Researcher: The target is a type II toxin-antitoxin system RelE/ParE family toxin from Sphingomonas, and the binder is a nanobody; both are numbered sequentially along the chains shown here.
Target sequence, possibly one domain of the protein: MKLVVSAAAGRDLDSIYDYTRGQWGEEQADRYVHELWDAFSAVARDPGRGLPATGSPAGYRRLRQGSHFIFYRIRADVLRVERVLHVRMHAVRHLS
Starting nanobody: EVQLVESGGGLVQAGGSLRLSCVASGIDLSKSTNAWYRQPPGNERDWVATIYGSSTFYADSVKGRFTVSRDNAKNTLYLQMNSLEPEDTATYYCWDKRAGIWGQGTLVTVSS

Structure prediction before any mutation:
Amino acid sequence: MKLVVSAAAGRDLDSIYDYTRGQWGEEQADRYVHELWDAFSAVARDPGRGLPATGSPAGYRRLRQGSHFIFYRIRADVLRVERVLHVRMHAVRHLS
Amino acid sequence: EVQLVESGGGLVQAGGSLRLSCVASGIDLSKSTNAWYRQPPGNERDWVATIYGSSTFYADSVKGRFTVSRDNAKNTLYLQMNSLEPEDTATYYCWDKRAGIWGQGTLVTVSS
């Protein structure tokens, strides 16, 4: 399945990189962003791997990777990663 | 005052190459994360490539064909695009995280 990353998700990765670099250095930031990237590829190969994303528009799915949820949707034969959000941020919104 | 200006777009046949440039003024690109995005006709803006400090990352669809680089002396971000495909047709935008701004875009059209 073709994989596309939205502009919003691209900017989410920028913020994740900056935060991780500030906390644990450049090597760890690079490793973590690669792990997120690998997770994008994994869901493109197996789109049913994630769960329905509660509290999101219909058709959105999510997959946890590390401390983040990867939010994605499928239209035609394209898997689009729409956001990459910290699990605590999503959990707070979901529980409130 | 702060500005990103893209150039180098145009019409090219499939299999061809183009190099896009993004000249920054009012900001220092070397002190920020810089990226290329693209918006195909009638579609949303999608991520293409990013420079994070010393690391580069690429969308799957362009990996191995596109190269992002930065010339700090010229305060310019580049995107070298090789082996172009019709699906690469889009307006390409430069982005700087620190300033939170986009350029105006440069149109790339790849004919089959």

Modeller: The structures and the binding outcomes we discuss are all computed, and no measured affinity stands behind any of them.

Researcher: The first round changes Ser54 to Arg, in the binder's CDR2. What does the serine do beforehand?

Modeller: Ser54 hydrogen-bonds to the target's Glu26 through both its backbone and its side chain. With arginine there, computed binding stays level, so the starting design remains the best design so far. Arg54 only comes near Glu26, without a settled contact. The attraction between opposite charges may offset the lost hydrogen bonds, but that is an inference.

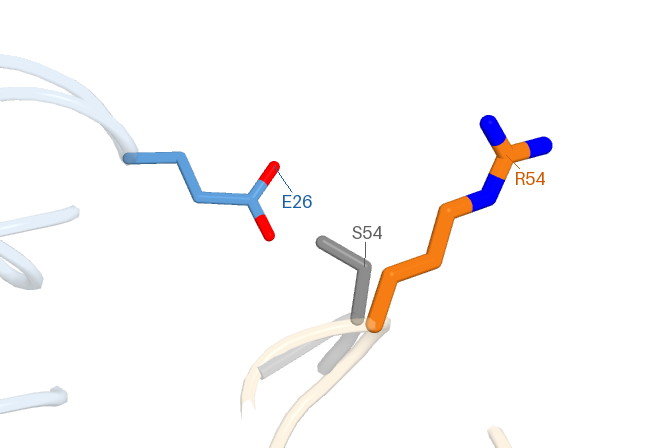
Close-up of Ser54 to Arg, with the old side chain in gray, the new one in orange and the target's Glu26 in blue. In every panel, a dashed line is a polar contact in that particular model; a bond that most other predictions lack is treated as absent in the text.

Researcher: Next is Lys97 to His, in CDR3. The lysine lies against the target's Asp14, Ser15 and Asp18, and forms a salt bridge with Asp18. What does the edit do?

Modeller: It is predicted to strengthen binding, and His97 is carried forward into the best design so far. The histidine rests on Asp14 and Ser15, while the salt bridge is gone. Elsewhere, the binder's Tyr52 gains contact with the target's Val33, and its Trp47 loses contact with Gly10. Perhaps the flatter, aromatic side chain suits this spot better than a long, flexible one, though the contacts alone don't prove it.

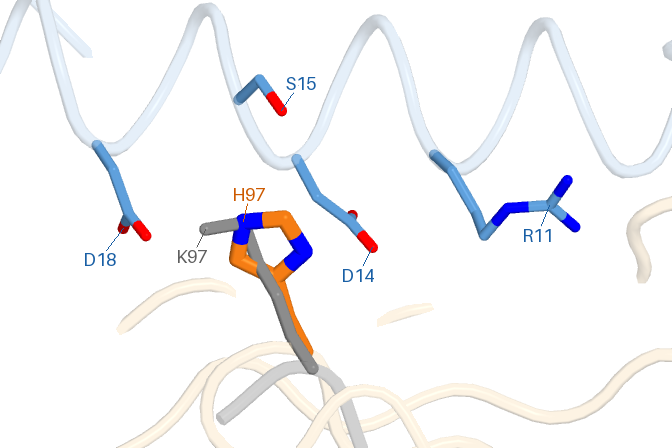
Close-up of Lys97 to His, with the target's Arg11, Asp14, Ser15 and Asp18.

Researcher: Back to position 54, now Ser54 to Ala. The serine still has its backbone and side-chain hydrogen bonds to the target's Glu26. What happens when the hydroxyl is removed?

Modeller: The predicted effect is neutral, and the best design so far keeps its serine. Ala54 retains the backbone hydrogen bond to Glu26. The side-chain hydrogen bond therefore seems to add little.

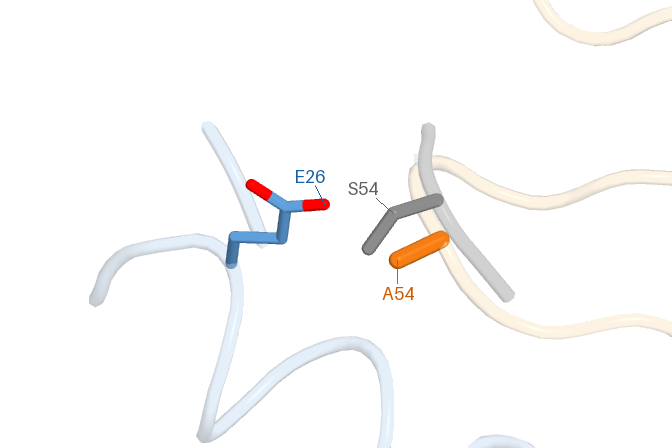
Close-up of Ser54 to Ala, with the target's Glu26.

Researcher: The following round takes the neighbouring CDR2 residue, Ser55 to Gly. What is at stake?

Modeller: Ser55 hydrogen-bonds to the target's Asp30, and glycine has no side chain to replace it. Even so, affinity is expected to hold steady, and the edit is not carried forward. Gly55 makes no lasting contact with the target, and Tyr52 of the binder also loses a hydrogen bond to Asp14. Neither bond looks decisive in this setting.

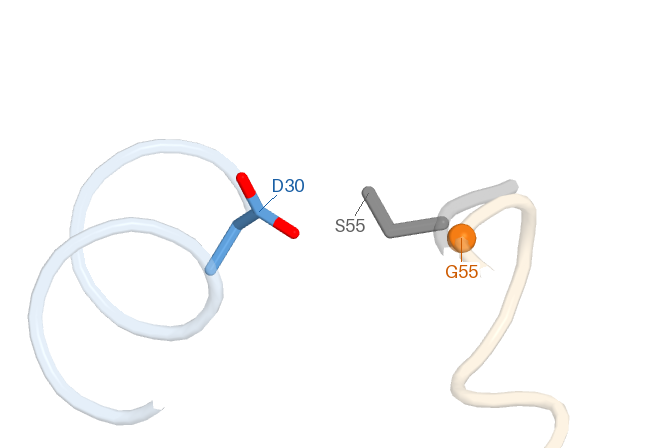
Close-up of Ser55 to Gly, with the target's Asp30.

Researcher: Now Tyr52 to Phe, also in CDR2. That removes one hydroxyl and keeps the ring. What does the tyrosine touch?

Modeller: It sits against the target's Leu13, Asp14, Tyr17 and Val33, and hydrogen-bonds to Asp14. The edit is predicted to weaken binding by a large margin, so Tyr52 stays. Phe52 keeps all the packing and loses only the hydrogen bond. The hydroxyl appears to matter, yet the previous round lost that same bond at no predicted cost, so the bond alone is not a full explanation.

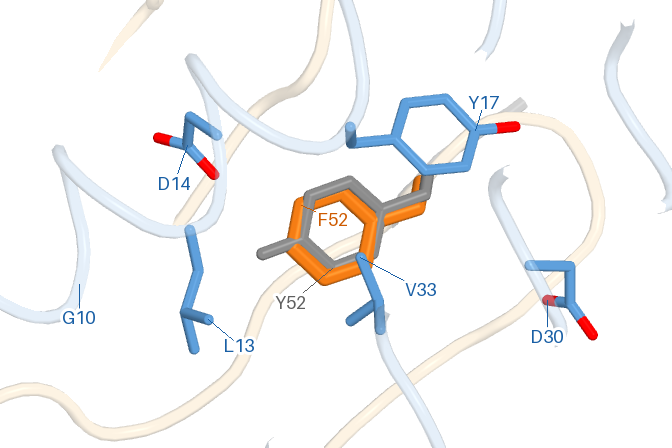
Close-up of Tyr52 to Phe, with the target's Gly10, Leu13, Asp14, Tyr17, Asp30 and Val33.

Researcher: In CDR3, the next edit is Trp95 to Asn, a large aromatic side chain swapped for a small polar one. What does the tryptophan hold?

Modeller: Trp95 packs against the target's Arg11 and hydrogen-bonds to Asp14. Computed binding barely moves with asparagine, and the best design so far is unchanged. Asn95 forms a hydrogen bond to Arg11 instead, which may make up for the lost packing.

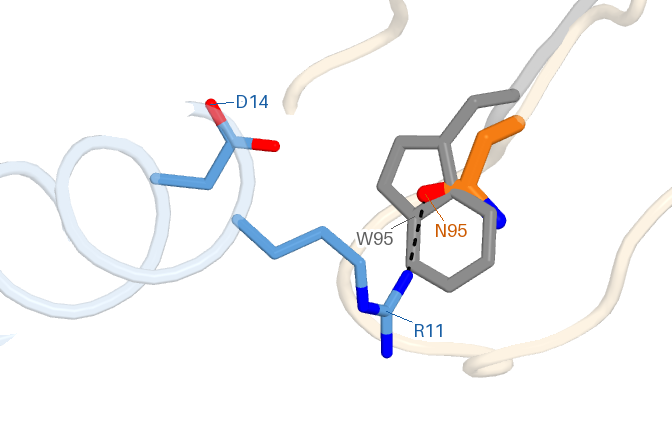
Close-up of Trp95 to Asn, with the target's Arg11 and Asp14.

Researcher: The next round puts a side chain where there is none: Gly53 to Leu, in CDR2. What lies nearby?

Modeller: Gly53 sits close to the target's Tyr17 and Glu26 with only marginal contact. Leucine is expected to reduce affinity greatly, so the glycine stays. The variant cannot be placed reliably against the target, which leaves no new contacts to read. A bulky, greasy side chain may simply not fit here.

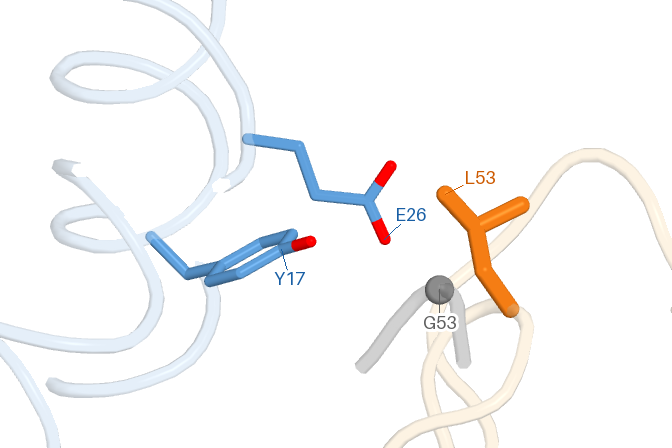
Close-up of Gly53 to Leu, the variant laid onto the earlier design's pose, with the target's Tyr17 and Glu26.

Researcher: Does leucine fare differently two positions along? This edit is Ser55 to Leu, giving up the serine's hydrogen bond to the target's Asp30.

Modeller: Here the predicted effect is flat, and Ser55 is retained. Leu55 lies against Asp30 and His34 of the target, while Tyr52 again loses its hydrogen bond to Asp14. The new packing may balance what is lost.

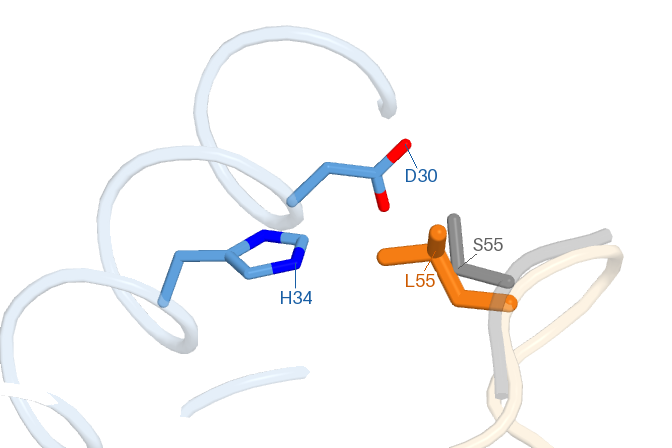
Close-up of Ser55 to Leu, with the target's Asp30 and His34.

Researcher: Then Tyr52 to Leu. This time the whole ring goes, along with the hydroxyl. The tyrosine still touches Leu13, Asp14, Tyr17 and Val33 on the target and hydrogen-bonds to Asp14.

Modeller: Computed binding goes down sharply, and the edit is dropped. Leu52 keeps contact with Val33 alone. Leucine is hydrophobic but smaller and not aromatic, so it probably cannot cover the same surface.

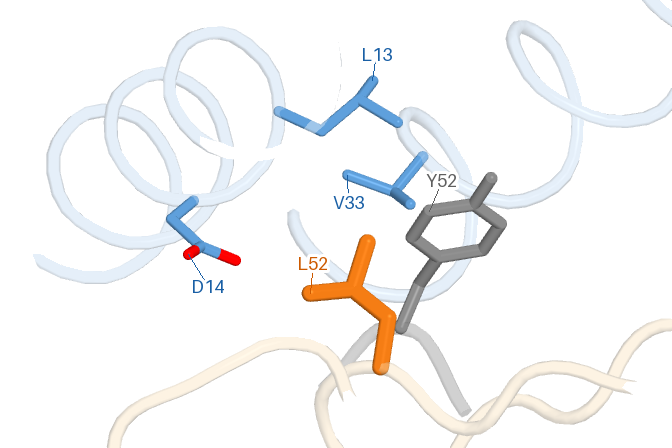
Close-up of Tyr52 to Leu, the old binder laid onto the new pose, with the target's Leu13, Asp14 and Val33.

Researcher: Position 97 returns with His97 to Glu. The histidine rests on the target's Asp14 and Ser15. What does an acid do there?

Modeller: It is predicted to weaken binding severely, and His97 remains. No dependable placement emerges for the variant, so its contacts can't be described. Repulsion is the likely reason: a negative side chain would face Asp14, with Asp18 close by.

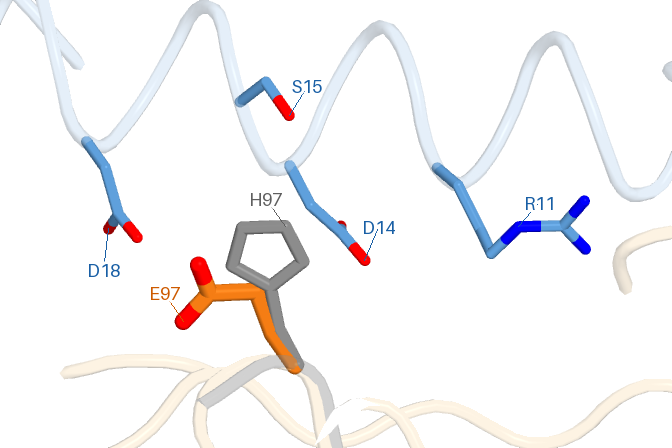
Close-up of His97 to Glu, the variant laid onto the earlier design's pose, with the target's Arg11, Asp14, Ser15 and Asp18.

Researcher: Another acid follows, this one in CDR1: Thr33 to Asp. What does the threonine contact?

Modeller: It packs against the target's Asp14. The predicted effect is strongly negative, so the threonine stays. Asp33 turns up against His34 of the target instead, with a hydrogen bond. Meanwhile Tyr52 loses Leu13 and Val33, Trp95 loses its hydrogen bond to Asp14, and Trp47 regains Gly10. Like charges at Asp14 may push the binder out of its earlier arrangement.

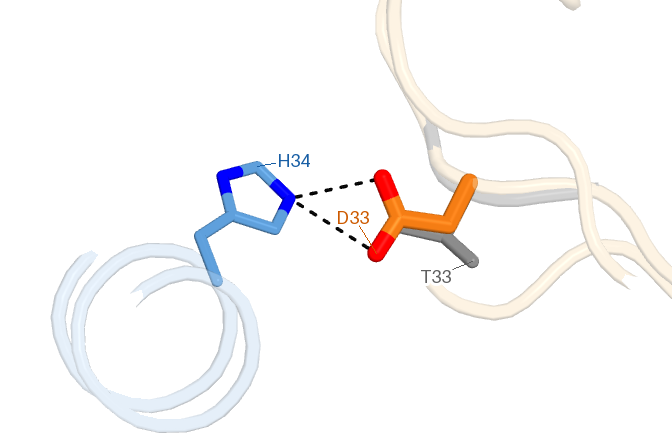
Close-up of Thr33 to Asp, the old binder laid onto the new pose, with the target's His34.

Researcher: Position 54 again, with Ser54 to Gln, a longer but uncharged side chain. The serine's two kinds of hydrogen bond to the target's Glu26 are in place beforehand.

Modeller: Affinity is expected to stay about where it is, and the best design so far does not change. Gln54 keeps the backbone hydrogen bond to Glu26, and its side chain adds no steady contact. Extra length seems tolerated but unrewarded.

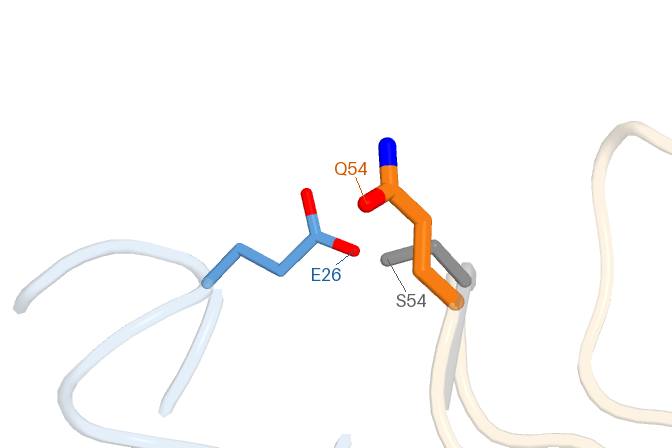
Close-up of Ser54 to Gln, with the target's Glu26.

Researcher: And Ser54 to Asp, which puts a negative charge beside that same Glu26?

Modeller: This one is predicted to weaken binding, clearly though not drastically, and it is not kept. Asp54 has no lasting contact with the target, and even the backbone hydrogen bond to Glu26 is gone. Repulsion between the two acids is the plausible cause, since the uncharged and positive replacements here cost nothing.

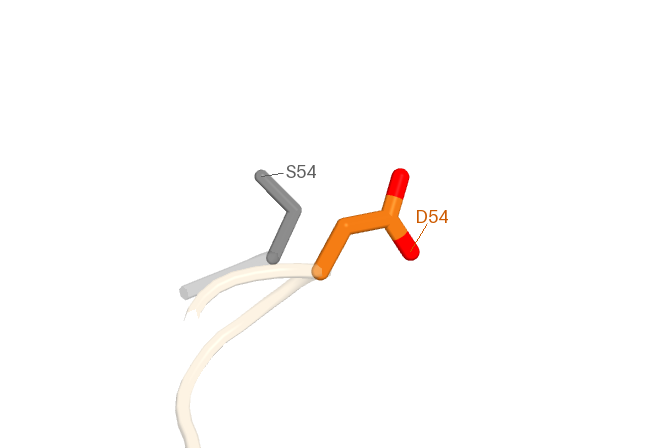
Close-up of Ser54 to Asp, the old binder laid onto the new pose, with no target residue near enough to be drawn.

Researcher: Next, Trp95 to Gln, which differs from the earlier asparagine by a slightly longer side chain. The tryptophan packs on the target's Arg11 and hydrogen-bonds to Asp14.

Modeller: Computed binding falls a long way, and Trp95 is retained. Gln95 finds no steady partner. Thr33 also loses Asp14, Tyr37 its hydrogen bond to the backbone of Arg11, and Ser54 its backbone hydrogen bond to Glu26. The wider loss of contacts fits the result, but why glutamine does this when asparagine does not remains unclear.

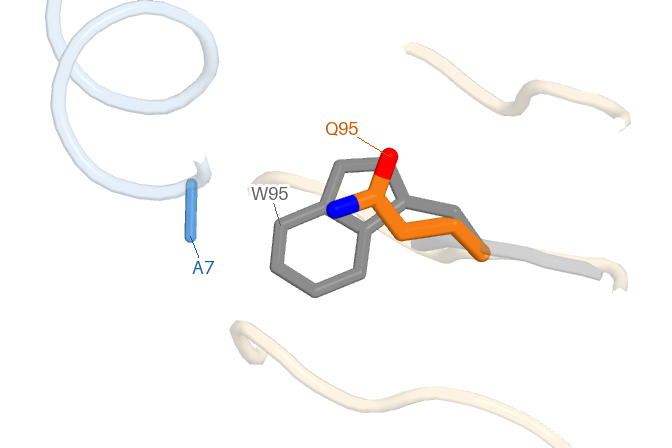
Close-up of Trp95 to Gln, the old binder laid onto the new pose, with the target's Ala7.

Researcher: At the end of CDR2, the edit is Phe57 to Leu. The phenylalanine packs on the target's Val33, His34 and Trp37. How does a smaller hydrophobic residue do?

Modeller: It is expected to enhance affinity, and Leu57 joins His97 in the best design so far. The leucine keeps His34 and Trp37 but gives up Val33, and Tyr52 loses both its packing and its hydrogen bond with Asp14. The listed contacts don't account for the gain. At most, they suggest a hydrophobic side chain need not be aromatic here.

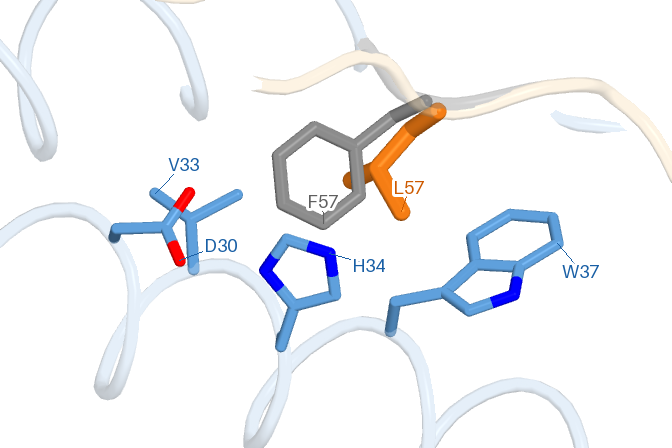
Close-up of Phe57 to Leu, with the target's Asp30, Val33, His34 and Trp37.

Researcher: Gly53 comes up once more, as Gly53 to Ala, the smallest side chain one can add. The glycine still only grazes the target's Tyr17 and Glu26.

Modeller: The prediction shows no real change, and the glycine stays. Ala53 makes a backbone hydrogen bond to Tyr17 and packs against Glu26. A single methyl group appears small enough to be accommodated.

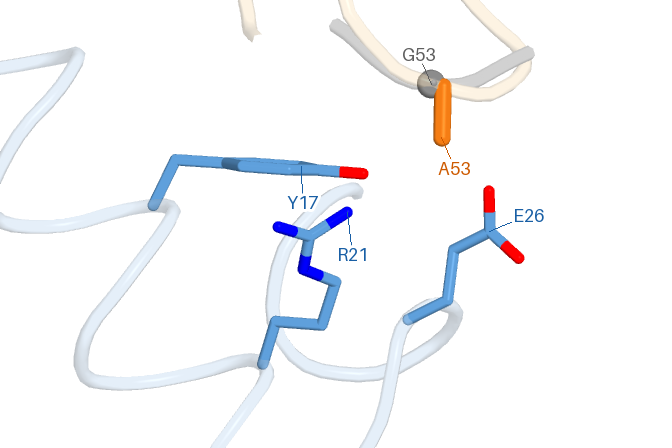
Close-up of Gly53 to Ala, with the target's Tyr17, Arg21 and Glu26.

Researcher: Then Tyr52 to His, a smaller ring with polar character. In the best design so far, the tyrosine packs on the target's Leu13, Tyr17 and Val33.

Modeller: The edit is predicted to weaken binding heavily, and Tyr52 holds its place. The histidine variant has no trustworthy placement, so its contacts stay unknown. A smaller, more polar ring may be a poor match for this largely hydrophobic surface.

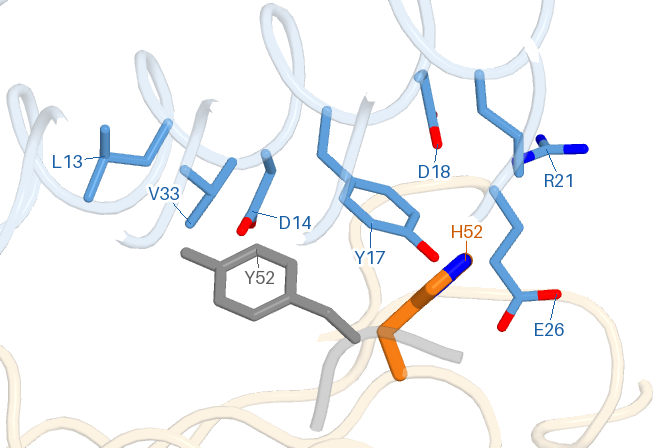
Close-up of Tyr52 to His, the variant laid onto the earlier design's pose, with the target's Leu13, Asp14, Tyr17, Asp18, Arg21, Glu26 and Val33.

Researcher: Now Gly53 to Asn, which brings a polar side chain up to the target's Tyr17 and Glu26. Does it find partners?

Modeller: It does: Asn53 hydrogen-bonds to Tyr17, Glu26 and Asp30, and packs on the two acids. Yet affinity is expected to drop substantially, and the edit is rejected. In the framework, Tyr37 loses Gly10 and Glu44 loses its packing on Arg80. Fitting the larger side chain may disturb the contacts made elsewhere.

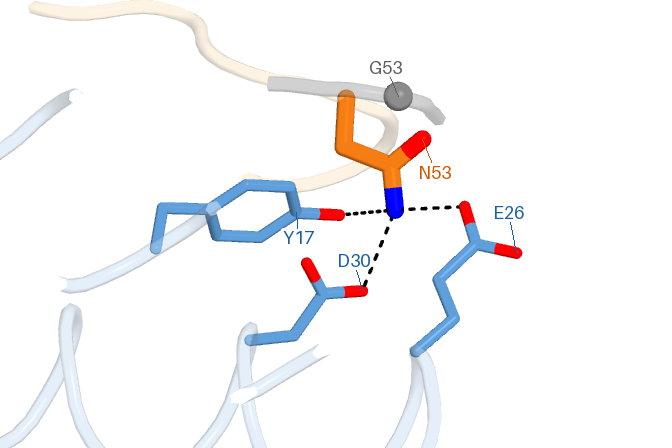
Close-up of Gly53 to Asn, with the target's Tyr17, Glu26 and Asp30.

Researcher: Which design stands at the end?

Modeller: The one carrying Lys97 to His and Phe57 to Leu. Its computed binding is far above that of the starting nanobody.
Final nanobody: EVQLVESGGGLVQAGGSLRLSCVASGIDLSKSTNAWYRQPPGNERDWVATIYGSSTLYADSVKGRFTVSRDNAKNTLYLQMNSLEPEDTATYYCWDHRAGIWGQGTLVTVSS

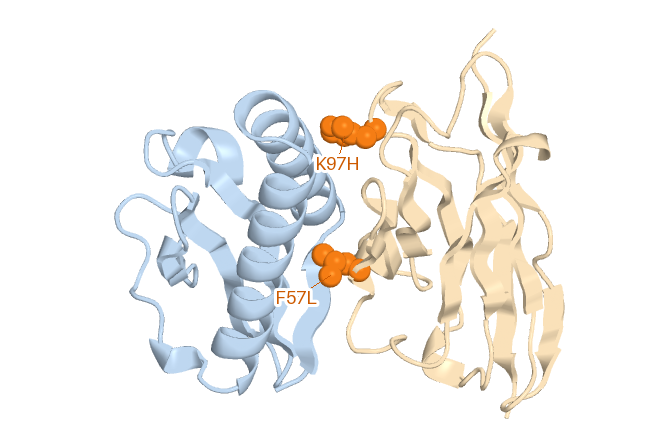
The whole final complex, with the target in pale blue, the binder in pale orange and the side chains that differ from the start as orange spheres.

Researcher: So what does this target want from a binder?

Modeller: Above all, the predictions favor tyrosine at 52, against the target's Leu13, Tyr17 and Val33. Phenylalanine, leucine and histidine all fare much worse, so both the ring and the hydroxyl seem to count, although the hydrogen bond to Asp14 comes and goes without settling the outcome. At 57 they favor leucine over phenylalanine, resting on His34 and Trp37.

Researcher: And around the target's acidic residues?

Modeller: Avoid adding negative charge. Acids at 33 and 97, near Asp14, are predicted to be very costly, and aspartate at 54, near Glu26, is clearly unfavorable. Histidine is the preferred choice tried at 97. Position 54 otherwise tolerates serine, alanine, glutamine or arginine, and 55 accepts serine, glycine or leucine.

Researcher: What about size?

Modeller: Keep 53 tiny: glycine or alanine, since leucine and asparagine both lose heavily, even when asparagine gains hydrogen bonds. At 95, tryptophan and asparagine look equivalent while glutamine does not, so similar chemistry is no guarantee. The framework also carries part of the interface: Glu44 and Asp46 form salt bridges with the target's Arg80, while Tyr37, Arg45 and Trp47 line its Ala7, Gly10, Val5 and Trp37. None of those five is varied here, so keeping them is the cautious choice rather than a tested lesson.